Interviewer: What surface does the binder cover on this target, a nucleotidyltransferase domain-containing protein from Chromatiales?

Designer: A helix bearing exposed leucines and a tryptophan, and beside it a patch of strands and loops rich in aspartate. The structures are computed, and so is every verdict on whether a mutation strengthens binding, weakens it or leaves it alone.

Interviewer: The target sequence is MKANRCAPPDLAALAAAVRPLAGRYAWRLVVLFGSVARDGRGRDLDLAVLPRVEPDLLEQGRWWSDLDALVPGIALDLLVLGPATSPLTRFEVMREGRCLFEDTVGLFDREQDRAFFLYADTQWIRDRMRELGHGRGQD

The starting minibinder, 65 residues long, is MNFDFFEEFFEFFMEKIYERLKDSSSEKDRKHVKKYVRNKFRRRHRRYPFNFADHFLDMFEEFLL

Predicted starting complex, target first:
């Protein structure tokens, strides 16, 4: 099966369409990330949502369905940001992402700072693990 | 892997999800969950066609545990 690429969505229009949903579902932040954010094209539209309250699977399904209806013609992938989201994933969302909605001025900037600090703060662990892997072969 | 095995794995996965959903969930809500999970399932299969079984287990942890 061939994947179809779509023209990039109008980001201003998408942000405007997202706002009522964000109010309805109490989303704090909505971020476009992935290849559409990076390259202007992609097989999927990747949206990350930082909610006020962590959703169960039924809620995630409803959120996905309402968001998918806004973007006919491209497959929507929804990432719900939460405590289990890895530092790497969070960093990649925030580093490359484009803010479509924030419930408080400056929230996206603050979340970018947090993601950067968390990723940088854990770099010594990644370096140490790399050293241990190499050091075992030398003994 | 052909689409028949993919659909068999997906339908088995959905059976397990439905067992865990609240009895009060509506047919509409179950339909939304099915579409949402199908999209996640297809994205993982597209990205990891040769190692899908390993990523299928990750999806079990995400949605079923």
């Amino acid at each position: 099966m061939k994947a179809n690429r779509c023209a990039p969505p109008d980001l201003a229009a998408l942000a405007a369409a997202v706002r009522p949903l964000a109010g309805r579902y109490a989303w704090r932040l909505v971020v476009l990330f992935g290849s559409v954010a990076r390259d202007g094209r992609g097989r999927d539209l990747d949206l990350a949502v930082l909610p006020r309250v962590e959703p169960d699977l039924l809620e995630q399904g409803r959120w996905w369905s309402d968001l998918d209806a806004l973007v006919p013609g491209i497959a929507l992938d929804l990432l719900v940001l939460g405590p289990a989201t890895s530092p790497l994933t969070r960093f990649e969302v925030m580093r490359e992402g484009r803010c479509l909605f924030e419930d408080t001025v400056g929230l996206f900037d603050r979340e970018q700072d947090r993601a950067f600090f968390l990723y940088a703060d854990t770099q010594w662990i990644r370096d140490r693990m790399r050293e241990l892997g190499h050091g075992r072969g030398q003994d | 892997m052909n689409f028949d095995f993919f659909e068999e794995f997906f339908e088995f996965f959905m059976e397990k999800i439905y067992e865990r959903l609240k009895d009060s969930s509506s047919e509409k809500d179950r339909k939304h969950v099915k579409k949402y999970v199908r999209n996640k399932f297809r994205r993982r299969h597209r990205r990891y066609p040769f190692n899908f079984a390993d990523h299928f287990l990750d999806m079990f942890e995400e949605f079923l545990l």

How do they meet?

Designer: Mostly through the binder's second helix, which runs from the target's Leu57, Leu58 and Trp64 to its Asp44, Asp46 and Asp77. Each trial mutates the incumbent, the best design so far.

Interviewer: The first trial is p.Lys22Arg/p.Asn39Leu/p.Arg43Glu. What happens?

Designer: It is predicted to bind far worse, and no reliable pose emerges. The binder's Arg43, in helix 2, forms salt bridges with target Asp44, Asp46 and Asp77, so glutamate there is probably repelled. But the binder also loses Asn39, which hydrogen-bonds to the target's Leu76 backbone, and loop residue Lys22, which grazes target Asp56, so the blame may be shared.

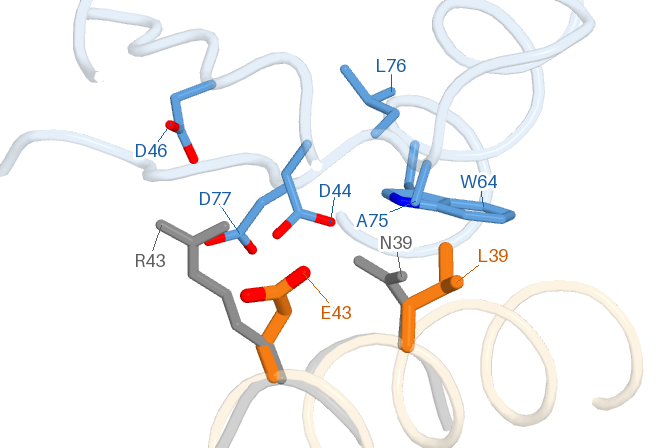
Binder p.Arg43Glu/p.Asn39Leu laid onto the earlier pose near target Asp44, Asp46, Trp64 and Asp77, with old side chains gray, new ones orange and target residues blue. Only one of the repeated predictions is pictured each time, with dashes for its possible hydrogen bonds; the text goes by what most predictions agree on, which may be fewer bonds.

Interviewer: What about p.Leu21Tyr/p.His32Asn/p.Tyr36Met?

Designer: Far superior by the score, it becomes the incumbent. In helix 1, Tyr21 reaches target Leu57 as well as the Leu58 that leucine touched, perhaps covering this hydrophobic patch better. In helix 2, Asn32 keeps histidine's hydrogen bond to target Ser65. Met36 still lies against target Gln60, Gly61 and Trp64, but gives up tyrosine's hydrogen bond to Gln60 and its contacts with Leu57 and Leu78. Elsewhere, binder Arg44 gains a salt bridge to Asp77 and Asn39 loses its backbone hydrogen bond. No single mutation can claim the gain.

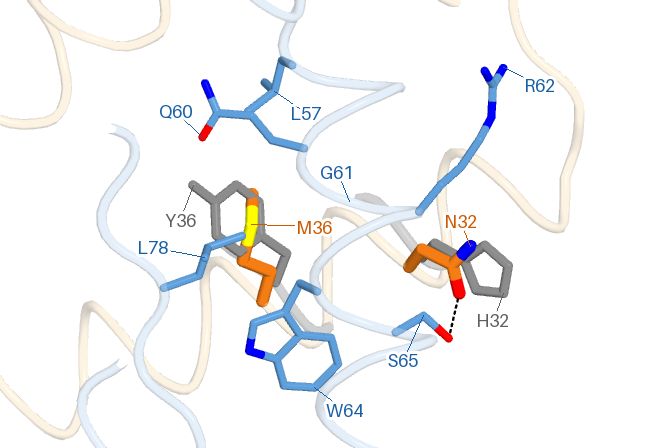
Binder p.Tyr36Met/p.His32Asn with target Gln60, Gly61, Trp64 and Ser65.

Interviewer: And p.Asn39Val alone?

Designer: That is predicted to bind better and is carried forward. The binder's Asn39 now only skims target Trp64, Ala75 and Leu76, whereas valine settles against Ala75 and Asp77. A small nonpolar group plausibly suits this spot better than an amide that has lost its partner.

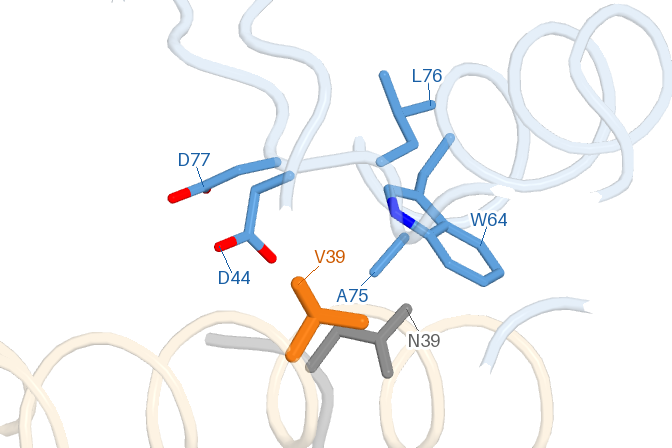
Binder p.Asn39Val with target Trp64, Ala75, Leu76 and Asp77.

Interviewer: How does p.Glu11Gln/p.Ile17Val fare?

Designer: It is superior by the score, and both mutations stay. These are helix 1 positions. Residue 11 has no lasting target contact in either form, and the shorter Val17 only brushes target Leu57, which isoleucine rested on. The contacts don't explain the improvement.

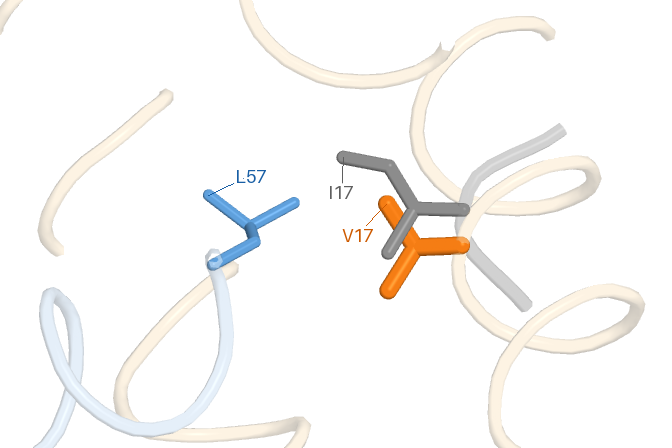
Binder p.Ile17Val with target Leu57.

Interviewer: What does p.His55Ile do?

Designer: The design is predicted to bind worse, so the incumbent stands. Neither side chain at this helix 3 position engages the target. Binder Val17 gains contact with Leu57 while Arg44 loses its salt bridge to Asp77, so the effect may be indirect.

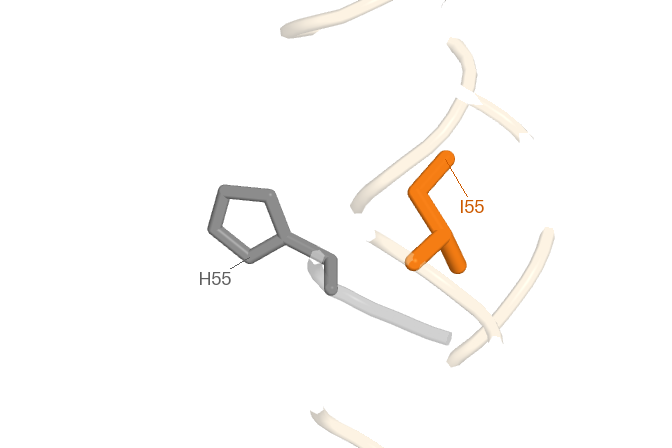
Binder p.His55Ile, with no target residue close enough to draw.

Interviewer: Next comes p.Lys35Arg/p.Arg43Lys.

Designer: The pair is far inferior by the score, with no trustworthy placement on the target. In the incumbent, Lys35 of helix 2 leans on target Trp64 and Arg43 bridges the aspartates. Both swaps preserve charge, which suggests shape matters at one position or both.

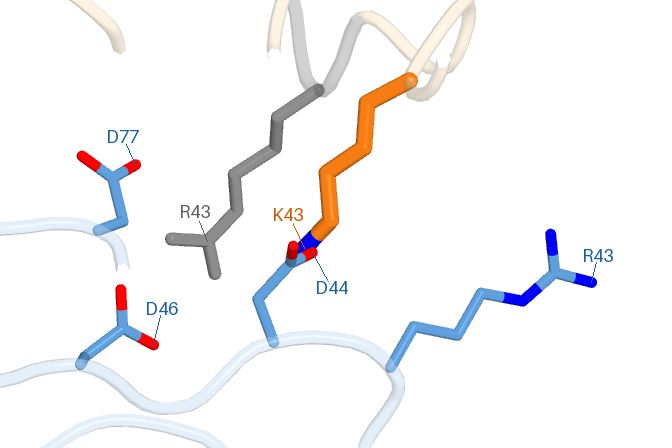
Binder p.Arg43Lys laid onto the earlier pose, with target Arg43, Asp44, Asp46 and Asp77.

Interviewer: And p.Asp29Gln/p.Arg43Lys?

Designer: Binding is again predicted to be much worse, and the pose is unresolved. Binder Asp29, early in helix 2, pairs with target Arg62, and neutral glutamine cannot make that salt bridge. With position 43 changing too, its share is unclear.

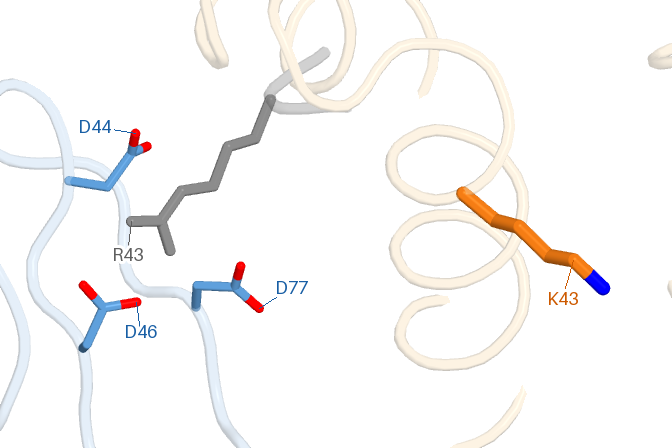
Binder p.Arg43Lys laid onto the earlier pose, with target Asp44, Asp46 and Asp77.

Interviewer: What about p.Ser24Val/p.Val37Leu/p.Arg43Lys?

Designer: It is inferior by the score, though less severely, and it has a pose. Binder Lys43 bridges target Asp46 and Asp77 but misses Asp44. Binder Arg44 loses its bridge to Asp77, while Val17 gains contact with Leu57. Loop residue Val24 just grazes Leu58, as serine did, and Leu37 in helix 2 newly brushes Leu57. Such light touches don't clearly explain the milder loss.

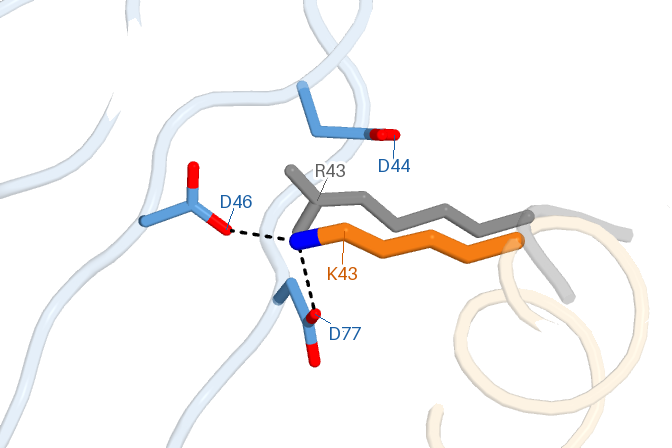
Binder p.Arg43Lys with target Asp44, Asp46 and Asp77.

Interviewer: Then what does p.Arg43Lys do by itself?

Designer: It is predicted to bind far worse, with no dependable pose, so this swap alone suffices for a large loss. Arginine's broad guanidinium group can engage several carboxylates at once, and I infer that lysine's compact amine spans the target's cluster less well.

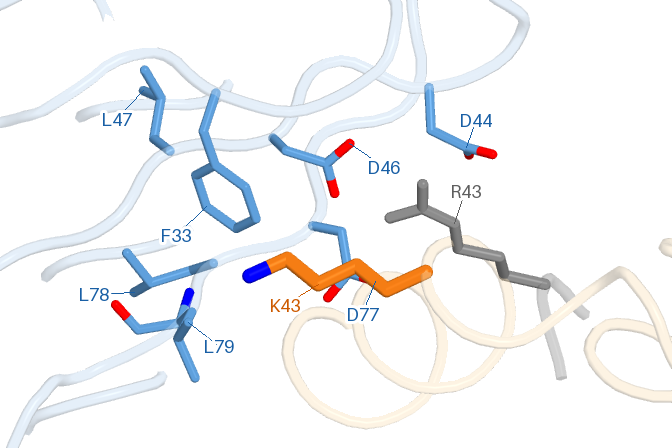
Binder p.Arg43Lys laid onto the earlier pose, with target Asp44, Asp46, Asp77 and their neighbors.

Interviewer: How about p.Phe9Ala/p.Tyr48Asn?

Designer: By the score it is inferior. Binder positions 9, in helix 1, and 48, in a loop, make no persistent target contact before or after. Removing two aromatic rings might loosen the binder's own fold, but the interface offers no explanation.

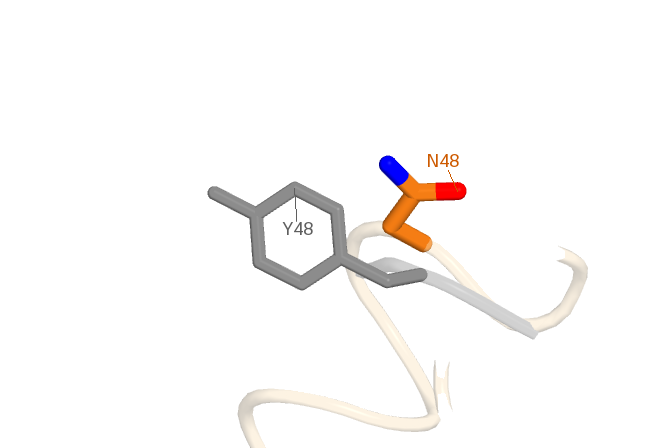
Binder p.Tyr48Asn, with no target residue close enough to draw.

Interviewer: And p.Tyr21Met/p.Arg43Asn?

Designer: That variant is predicted to bind much worse. Binder Met21 keeps tyrosine's contacts with target Leu57 and Leu58, although Val33 slips off Leu58. Asn43 offers hydrogen bonds to Asp44 and Asp77 in place of arginine's salt bridges. Binder Arg47 picks up a bridge to Asp46, which evidently doesn't compensate. The lost charge at 43 is the likelier cause, though it isn't isolated.

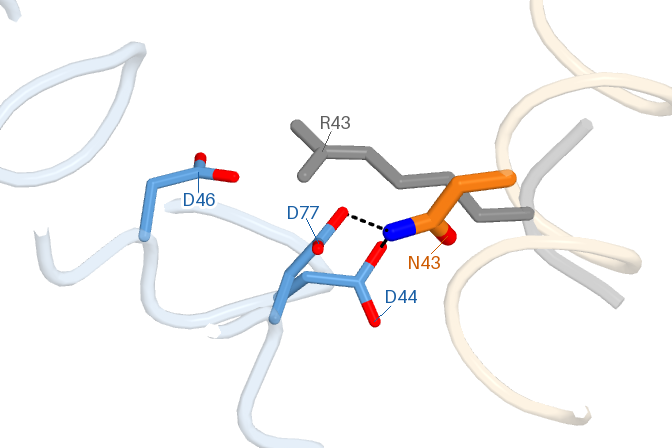
Binder p.Arg43Asn with target Asp44, Asp46 and Asp77.

Interviewer: What happens with p.Lys35Arg on its own?

Designer: It comes out far inferior by the score. Binder Arg35 still lies on target Trp64 and even adds a salt bridge to Asp68. But the pose shifts, and binder Val39 leaves Ala75. The bulkier side chain may draw the helix out of position, so a new salt bridge is no guarantee of a gain.

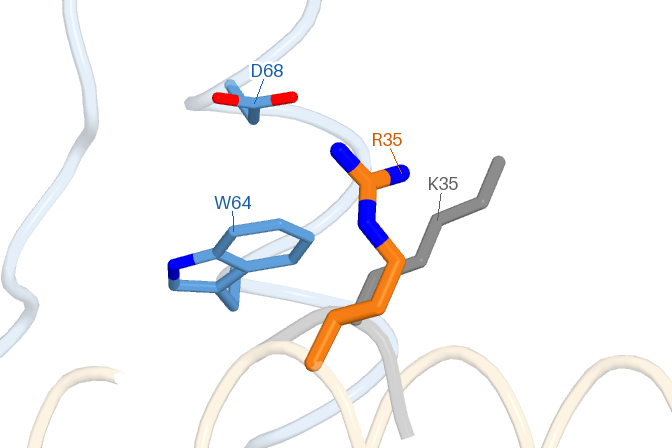
Binder p.Lys35Arg with target Trp64 and Asp68.

Interviewer: And p.Arg20Lys?

Designer: It is predicted to bind about as well, and the incumbent stays. This helix 1 position has no stable target contact with either residue, which probably explains why it tolerates the swap that position 43 does not.

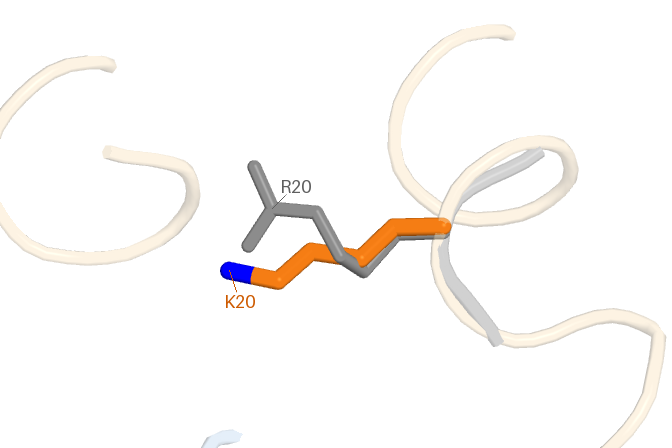
Binder p.Arg20Lys, with no target residue close enough to draw.

Interviewer: What of p.Met1Pro/p.Asp29Gln/p.His45Met?

Designer: It is far inferior by the score and yields no convincing pose. Binder Met1, at the chain's start, and His45, in helix 2, have no regular target contact in the incumbent. That makes Asp29's salt bridge to target Arg62 the natural suspect, though the others could affect the fold.

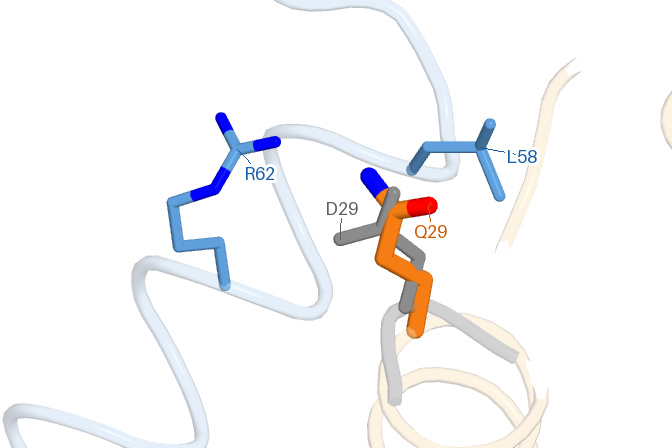
Binder p.Asp29Gln with target Leu58 and Arg62.

Interviewer: How does p.Asp29Gln/p.Val33Met/p.Arg44Tyr do?

Designer: Far worse binding is predicted, and the pose is again uncertain. These helix 2 mutations remove the charges that pair with target Arg62 and Asp77, and put a longer side chain where Val33 fits against Leu57 and Leu58. Any of them could be responsible.

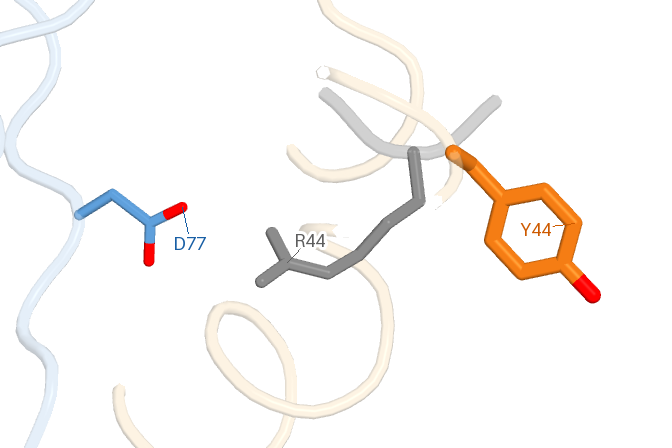
Binder p.Arg44Tyr laid onto the earlier pose, with target Asp77.

Interviewer: And p.Ser24Leu/p.Val39Thr/p.Arg46Tyr?

Designer: It is inferior by the score, by a wide margin. Binder Leu24 grazes target Leu58, as serine did. Polar Thr39 only skims Trp64, Ala75 and Leu76, where valine sat against Ala75. Late in helix 2, Tyr46 stays against the target's own Arg43 and removes a pairing of like charges, but forfeits the salt bridge to Asp44. The changes at 39 and 46 are both plausible causes.

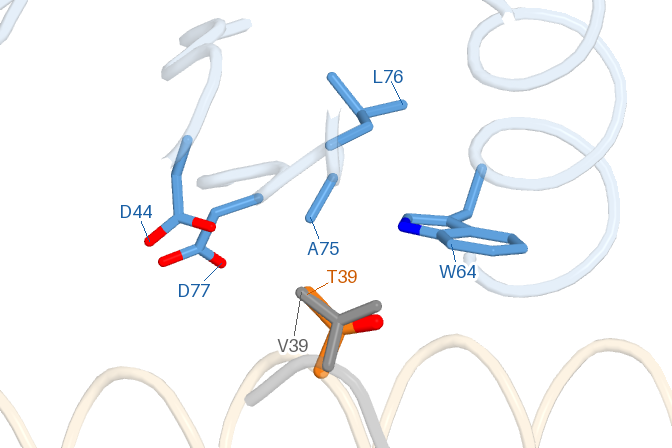
Binder p.Val39Thr with target Trp64, Ala75, Leu76 and their neighbors.

Interviewer: Which design is best overall?

Designer: The one carrying p.Glu11Gln/p.Ile17Val/p.Leu21Tyr/p.His32Asn/p.Tyr36Met/p.Asn39Val. It is predicted to bind far better than the start, with a confidently modelled interface.

Its sequence is MNFDFFEEFFQFFMEKVYERYKDSSSEKDRKNVKKMVRVKFRRRHRRYPFNFADHFLDMFEEFLL

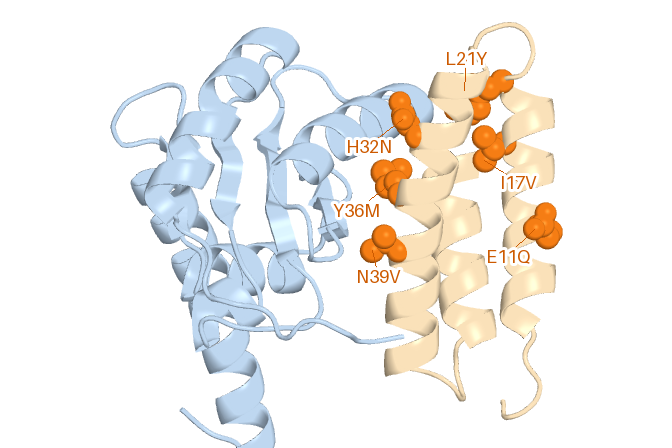
The final complex, with the target pale blue, the binder pale orange and side chains that differ from the start as orange spheres.

Interviewer: So what does this target want from a binder?

Designer: The predictions favor positive charge facing its aspartates, most clearly arginine at binder position 43. Binder Lys40 and Arg44 support it at target Asp77, and Arg46 at Asp44. Along the target helix, they favor hydrophobic cover for Leu57 and Leu58, supplied by binder Tyr21, Val33 and Phe63, with Lys35 and Met36 against Trp64 and Asn32 hydrogen-bonding to Ser65. Small, nonpolar valine suits position 39, beside target Ala75. An acid at 29, opposite target Arg62, looks worth keeping, although it never changes alone.

They disfavor replacing binder Arg43, even with lysine, and enlarging Lys35 to arginine. They also advise care away from the interface, where mutations can still lower predicted binding.